Designing a minibinder for the immunity protein CdiI

The target is CdiI, a ribonuclease toxin immunity protein from Bacillaceae: MDFKKLNERSNDYIIDLYFEYIGKINFLTALEEFSHGSGFGILDAGCEFAQNFKNWEDGYFGDNGVQILFSPPLVEQDESFVINADDFFRGIERAITRFGFNHLQCEEHLKHIREKVK

The starting minibinder has 92 residues: MSDRRRLREVIQAIRERLHEKGLGGEEFDRIFRVIRKKIWKLGYSGYNVRGETVDELLELAEIIRRKVEDDEELARLADELISILREMRRRQ

Modelled complex:
């Protein structure tokens, strides 16, 4: 996947790019963080959940959803994308399949993630 | 609890107390923005950026500690932040 012209890409493309960047090695760790209500980032890419910010906090991006962030040198300048919870969750399900995990293997994480991400 | 989650919780407590006391502002916002990005470098794959990153986070935590030195509660939270980071450094 290509990190160019991200503003022209679909939400699903952005989500899939995020999971491709963090990779299979970090995927289960990311799910563990999501299940506790935390975003996950490594090096130049990450995500934050809306419920992690009060409306007065620097970084607040609204009351709902997930903000995916990419930073240099992965991209030329900081780029962020606010993704709704349903799209993000479906992106997790695509990543489970793409990385070759069994859905049952991740079932407990997915249950908690659905409870934490709005 | 992961080191990143522990750090985020203490940082959030500091941010909330600063807000409640009317002591927050652009200086602290800049520090916390830098801290957020550095925590990503700690990532579970980030051992090699790791010692330098923890040292950089400690430097920022010490700046926070000095800025809040006159407030006992904020000073204790900043000391907790420093303690977590020192523990992480010892494990490297």
């Amino acid at each position: 996947m290509d990190f160019k012209k991200l503003n022209e890409r679909s939400n699903d493309y952005i989500i899939d790019l995020y999971f491709e960047y963090i990779g299979k090695i970090n995927f289960l760790t990311a799910l563990e963080e999501f299940s506790h209500g935390s975003g996950f980032g490594i090096l130049d890419a990450g995500c934050e959940f809306a419920q992690n910010f009060k409306n007065w906090e620097d970084g607040y991006f609204g009351d709902n959803g997930v903000q995916i962030l990419f930073s240099p040198p992965l991209v030329e300048q900081d780029e962020s994308f606010v993704i709704n919870a349903d799209d993000f969750f479906r992106g997790i399900e695509r990543a489970i399949t793409r990385f070759g995990f069994n859905h049952l293997q991740c079932e407990e994480h997915l249950k908690h993630i659905r409870e934490k991400v709005k | 609890m992961s080191d990143r989650r522990r750090l985020r919780e203490v940082i959030q407590a500091i941010r909330e107390r600063l807000h409640e006391k009317g002591l927050g502002g652009e200086e602290f916002d800049r520090i916390f923005r830098v801290i957020r990005k550095k925590i990503w470098k700690l990532g579970y794959s980030g051992y090699n950026v790791r010692g330098e990153t923890v040292d950089e986070l400690l430097e920022l935590a010490e700046i926070i500690r000095r800025k809040v030195e006159d407030d006992e509660e904020l000073a204790r939270l900043a000391d907790e932040l420093i303690s977590i980071l020192r523990e992480m450094r010892r494990r490297q």

The site on CdiI combines a patch of small and nonpolar residues (Gly41, Ile42, Leu43, Ala45, Gly46, Leu69) with acidic ones, including Glu33, Asp44, Glu48, Glu57, Asp58 and Asp78. The binder meets it mainly with its first two helices. All structures and outcomes here are computed rather than measured. Every mutation is made in the binder, and each variant is compared with the parent sequence, the best design so far.

1. R4I/Y44F changes Arg4 in helix 1, which touches target Phe40, and loop residue Tyr44, which touches target Thr29 and Phe40 and hydrogen-bonds to Glu33. The variant shows poorer predicted binding. Ile4 has no steady partner and Phe44 meets only target Gly41, so either set of lost contacts could be responsible.

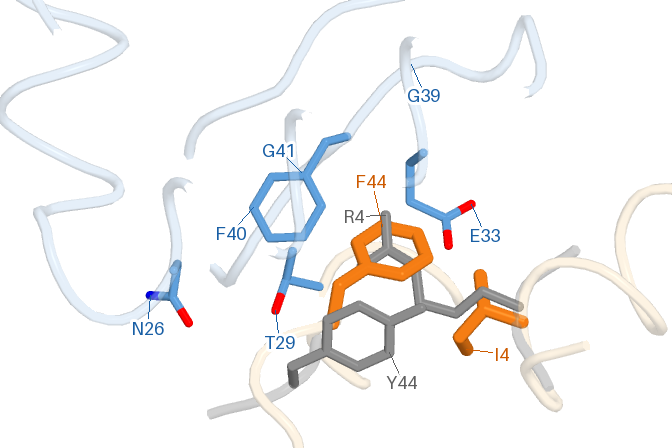
R4I/Y44F near target Thr29, Glu33 and Phe40, with old side chains gray, new ones orange and target residues blue. Only one of the repeated predictions is pictured each time, with dashes for its possible hydrogen bonds; the discussion ignores those that don't recur across predictions.

2. W40Y replaces the helix 2 tryptophan that covers target Gly41, Ile42, Ala45, Gly46 and Leu69. Affinity is expected to decrease. Tyr40 keeps the backbone hydrogen bond to target Leu43 and adds bonds to Glu48 and the Cys47 backbone, but leaves Ile42, Ala45 and Leu69. The polar gains apparently cannot replace broad nonpolar coverage.

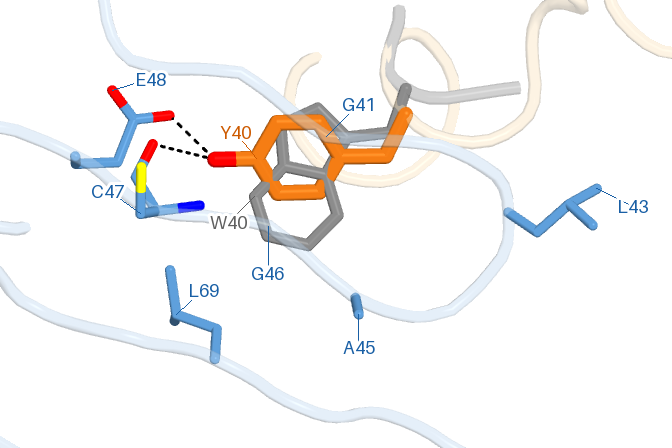
W40Y among target Gly41, Gly46, Cys47 and Glu48.

3. Q12F/V49R alters Gln12 in helix 1, hydrogen-bonded to target Glu57, and Val49 in helix 3, off the interface. The prediction places it below the parent sequence. Phe12 rests against target Lys54 and Glu57, Arg49 finds no partner, and binder Trp40 loses its backbone bond. Lost hydrogen bonds may outweigh the added packing.

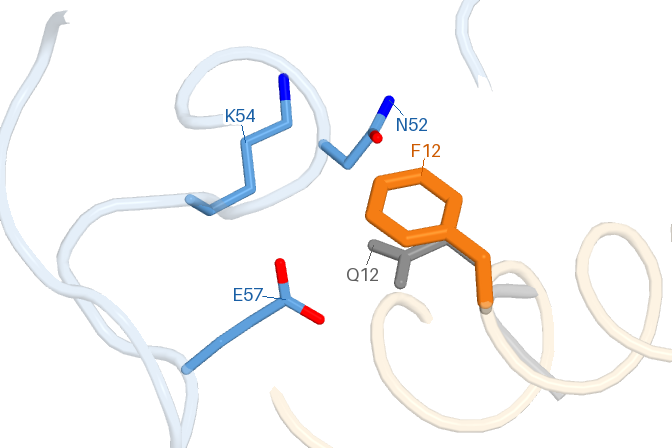
Q12F beside target Lys54 and Glu57.

4. Q12R/K37R changes Gln12 along with Lys37 in helix 2, which forms a salt bridge with target Asp78. The variant shows essentially unchanged predicted binding. Arg37 keeps the bridge and reaches target Leu69, while Arg12 gives up target Glu57 and only grazes Asn52. A gain and a loss may be cancelling.

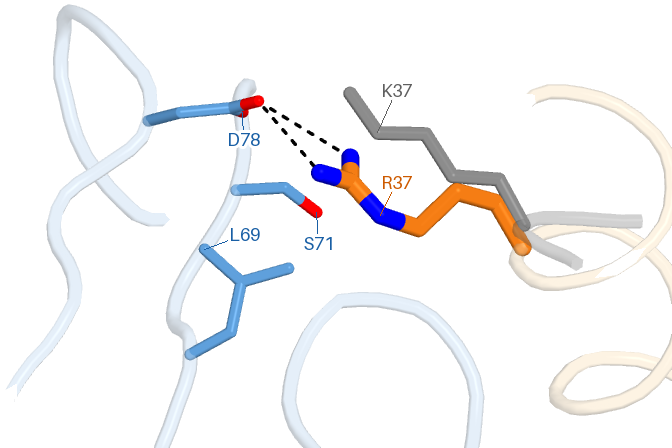
K37R beside target Leu69, Ser71 and Asp78.

5. S2I/Y44I replaces two loop residues that both hydrogen-bond to target Glu33. Modelled affinity decreases. Ile2 makes no lasting contact, Ile44 keeps only target Phe40, and binder Arg4 slips off that ring. Removing both hydroxyl groups from the carboxylate is a plausible cause.

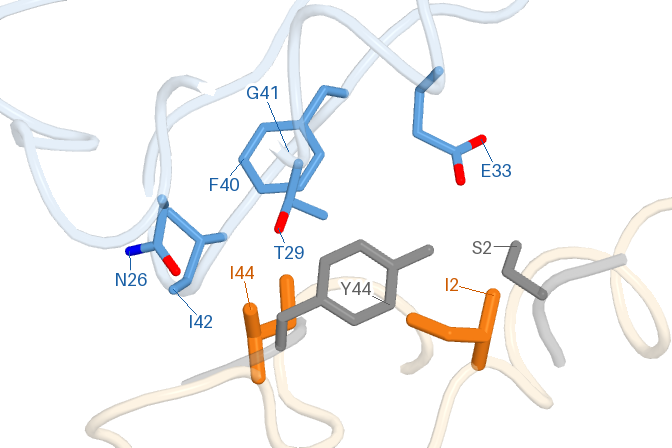
S2I/Y44I near target Thr29, Glu33 and Phe40.

6. Q12Y/D29Y changes Gln12, the partner of target Glu57, and Asp29 in helix 2, which lies against the like-charged target Asp58. The calculation puts it far below the parent sequence. No reliable bound arrangement emerges, so contacts cannot explain the drop.

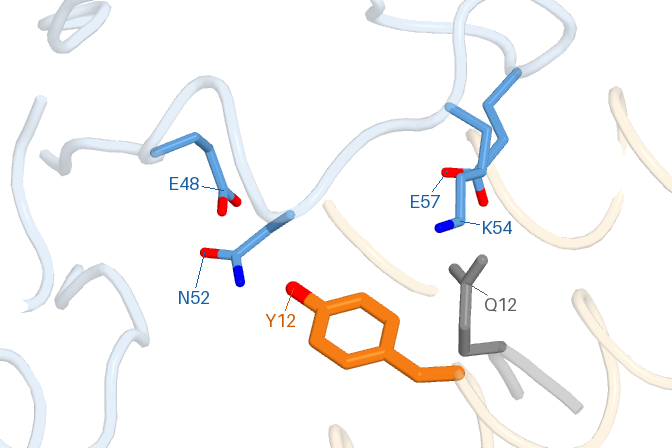
Q12Y with target Asn52, Lys54 and Glu57.

7. Q12H/R33G mutates Gln12 and Arg33, a helix 2 residue salt-bridged to target Asp58. The variant shows weaker computed binding. His12 leans on target Lys54 instead of bonding to Glu57, Gly33 hardly reaches target Asp58, and binder Trp40 loses target Ile42. The missing bridge may matter, and glycine could also loosen the helix.

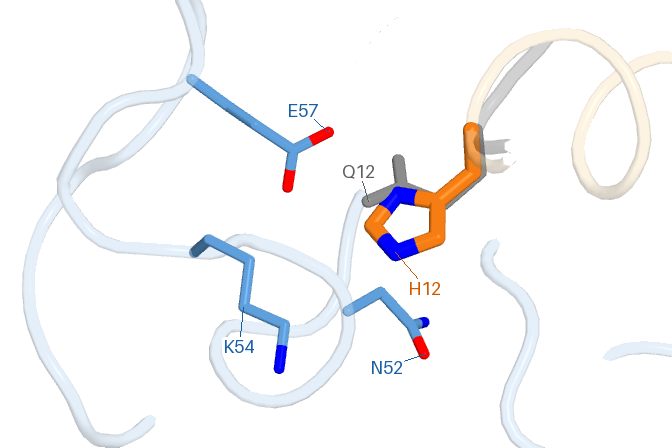
Q12H beside target Lys54 and Glu57.

8. R8Y/W40F changes the patch-covering Trp40 and Arg8 in helix 1, which pairs with target Glu48 and bonds to the Gly39 backbone. Affinity is predicted to fall sharply. The binder cannot be placed with confidence, perhaps because two anchors are disturbed together.

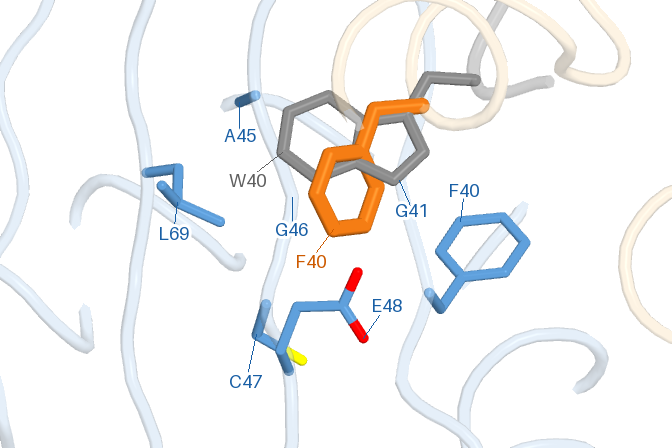
W40F with target Gly41, Ala45, Gly46 and Leu69.

9. H19F/W40L alters Trp40 and His19, a helix 1 residue resting on target Trp56. Modelling ranks it below the parent sequence. Phe19 preserves that contact, but Leu40 covers only target Gly41 and Gly46 and lacks the backbone bond. The smaller footprint is the likelier cause, though neither mutation is tested alone.

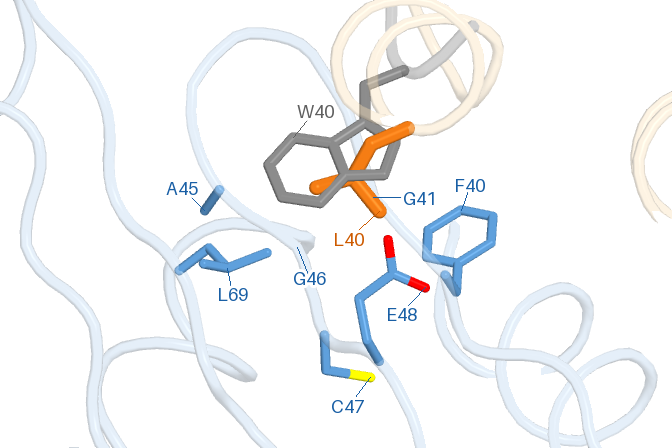
W40L among target Gly41, Ala45, Gly46 and Leu69.

10. R15F replaces a helix 1 arginine that forms a salt bridge with target Glu57 and a hydrogen bond to the Asp58 backbone. The variant shows much poorer predicted binding. It has no dependable docked position, which suggests that these polar links, impossible for a phenyl ring, help hold the binder on the acidic loop.

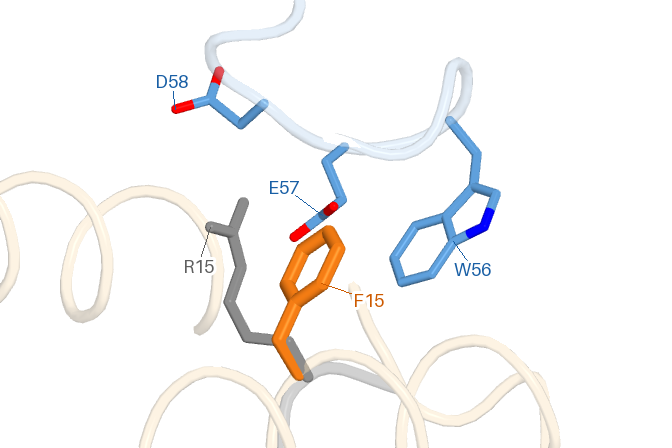
R15F laid onto the parent's pose, near target Trp56, Glu57 and Asp58.

11. R8L/Q12I puts aliphatic side chains in place of the partners of target Glu48 and Glu57. Expected affinity drops steeply. The modelled complex is too uncertain to read, but nonpolar groups are probably a poor match for these carboxylates.

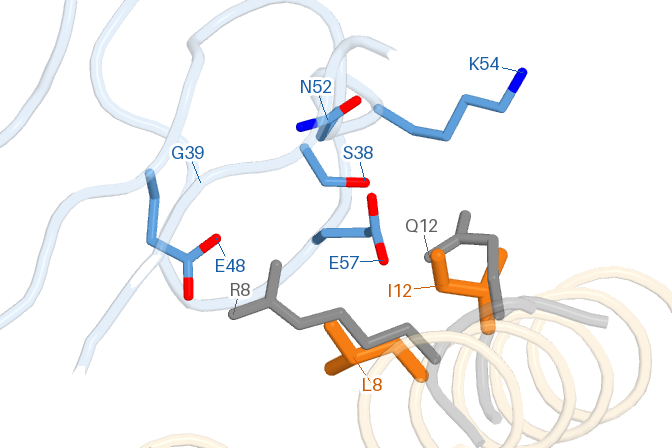
R8L/Q12I with target Gly39, Glu48 and Glu57.

12. Q12E/K41Y changes Gln12 and Lys41, a helix 2 residue that just brushes target Leu43. The prediction places it above the parent sequence, and both mutations carry forward. Tyr41 settles against target Leu43 and hydrogen-bonds to Asp44. That plausibly outweighs putting Glu12 near the like-charged target Glu57 and losing binder Arg4's contact with target Phe40.

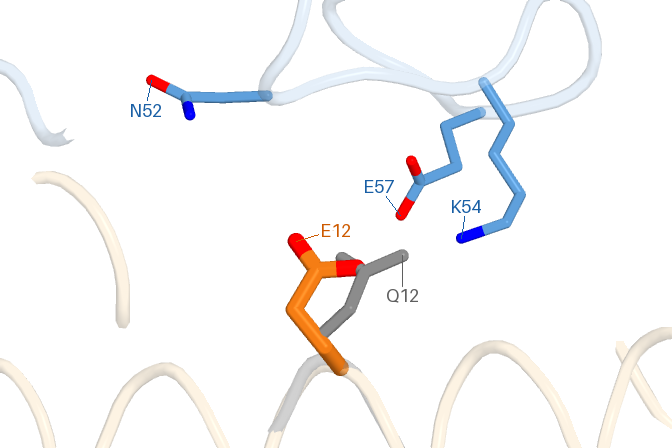
Q12E beside target Asn52, Lys54 and Glu57.

13. R4S/L57M replaces Arg4, now bonded to target Glu33 and the Gly39 backbone, and Leu57 in helix 3, which has no steady target contact. The variant shows better predicted binding and becomes the parent sequence. Neither new residue engages the target, and binder Arg8 and Lys37 lose their salt bridges, so the contacts do not explain the gain.

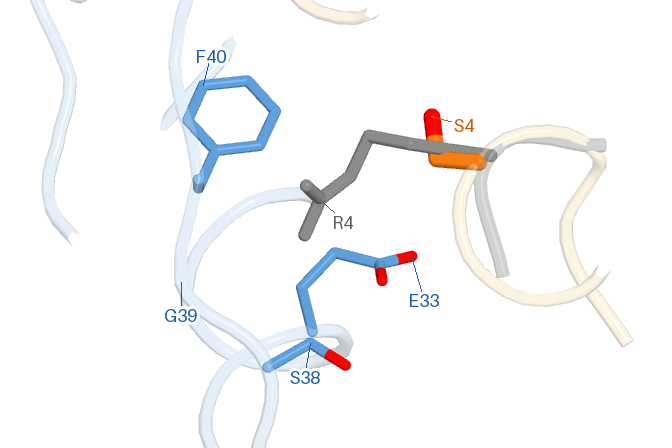
R4S near target Glu33, Gly39 and Phe40.

14. D29Q/Y41F neutralizes Asp29, next to target Asp58, and removes the Tyr41 hydroxyl that bonds to target Asp44. Affinity is expected to decrease greatly. Phe41 retains only target Leu43, Gln29 scarcely meets target Asp58, and binder Arg5 loses packing against target Glu33. The missing hydrogen bond is a reasonable suspect, although both variants that replace Asp29 fare very poorly.

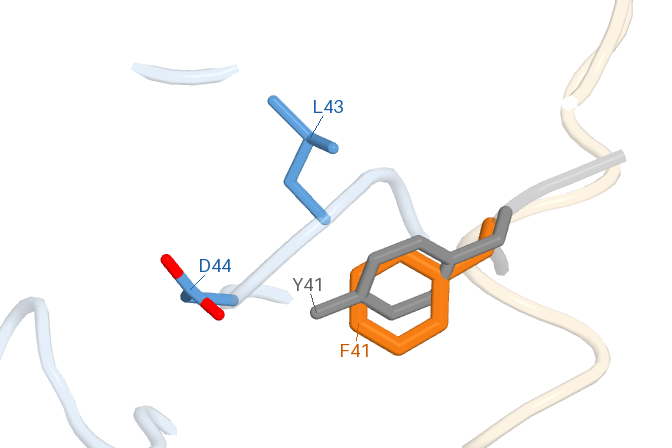
Y41F beside target Leu43 and Asp44.

15. R30D/W40Y changes Arg30 in helix 2, which has no stable target partner, and Trp40 on the nonpolar patch. The calculation puts it below the parent sequence. Asp30 stays unengaged, while Tyr40 bonds to target Glu48 but misses Leu69. Binder Arg8 and Lys37 regain their bridges, though the latter loses target Ser71. Again, the smaller ring seems to fit less well.

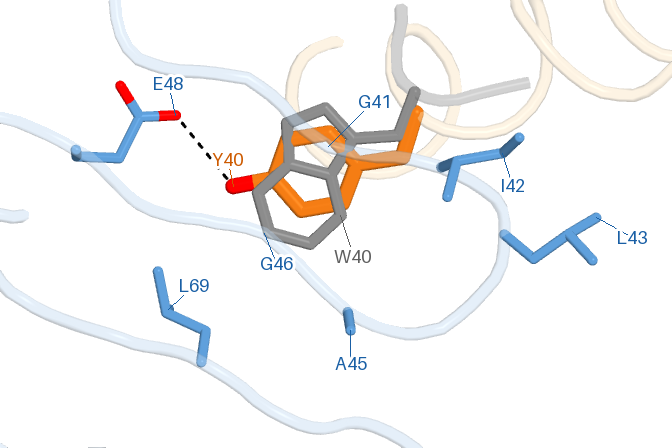
W40Y among target Ile42, Ala45, Glu48 and Leu69.

16. H19V/W40F shrinks both His19, on target Trp56, and Trp40, on the patch. The variant shows far weaker computed binding. As with the earlier W40F combination, no trustworthy pose results. This points toward the lost tryptophan without isolating it.

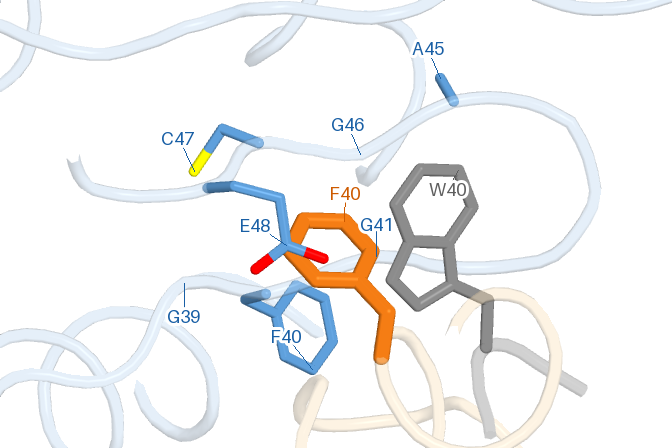
W40F laid onto the parent's pose, near target Gly41, Ala45 and Gly46.

17. K37R alone replaces a lysine that now hydrogen-bonds to target Ser71. Affinity is predicted to increase, and the mutation is kept. Arg37 maintains that bond, lies against target Leu69 and bridges to Asp78, probably thanks to its longer reach and broad guanidinium group. This hints that Q12R masked a benefit in variant 4, although the parent sequence differed there.

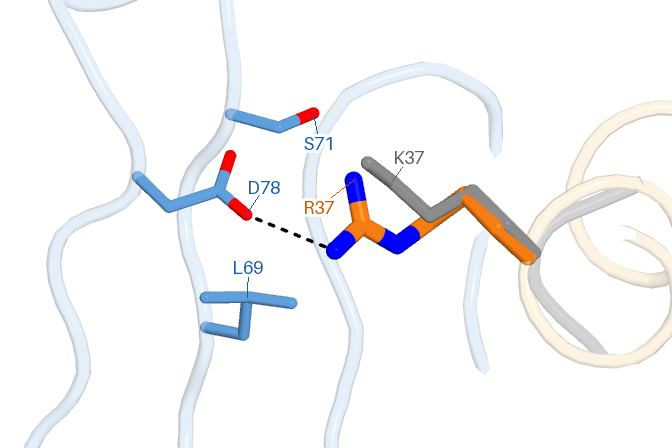
K37R with target Leu69, Ser71 and Asp78.

The best design overall carries R4S/Q12E/K37R/K41Y/L57M and is predicted to bind far better than the start, with a confidently modelled interface: MSDSRRLREVIEAIRERLHEKGLGGEEFDRIFRVIRRKIWYLGYSGYNVRGETVDEMLELAEIIRRKVEDDEELARLADELISILREMRRRQ

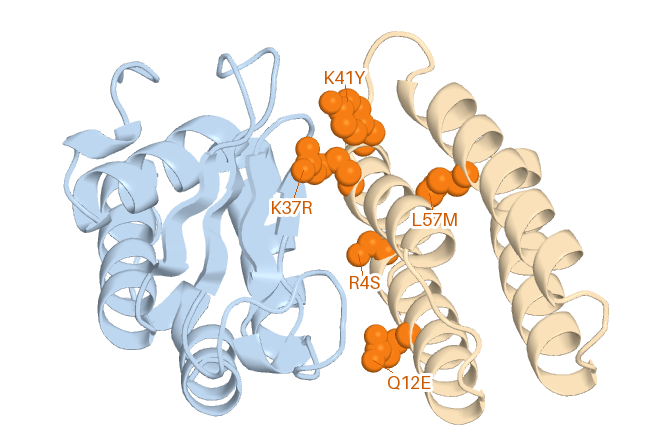
The final complex, with the target pale blue, the binder pale orange and the mutated side chains as orange spheres.

The predictions favor a binder that covers CdiI's nonpolar patch with Trp40 and meets the surrounding acids with arginines. In the final model, binder Arg5 pairs with target Glu33, Arg15 with Glu57, Arg33 and Arg36 with Asp58, and Arg37 with Asp78. Single mutations support Trp40, Arg15 and Arg37 most directly. Tyrosine appears to suit binder position 41, offering a ring to target Leu43 and a hydroxyl to Asp44. Binder His19 rests on target Trp56, while binder Glu12 and Glu16 end up paired with target Lys54.

The predictions disfavor smaller side chains at position 40, even ones that add hydrogen bonds, and generally disfavor nonpolar replacements for residues bonded to the target's acids. They also give no reason to remove every like-charge pairing, since the best design keeps Asp29 near target Asp58 and Glu12 near target Glu57.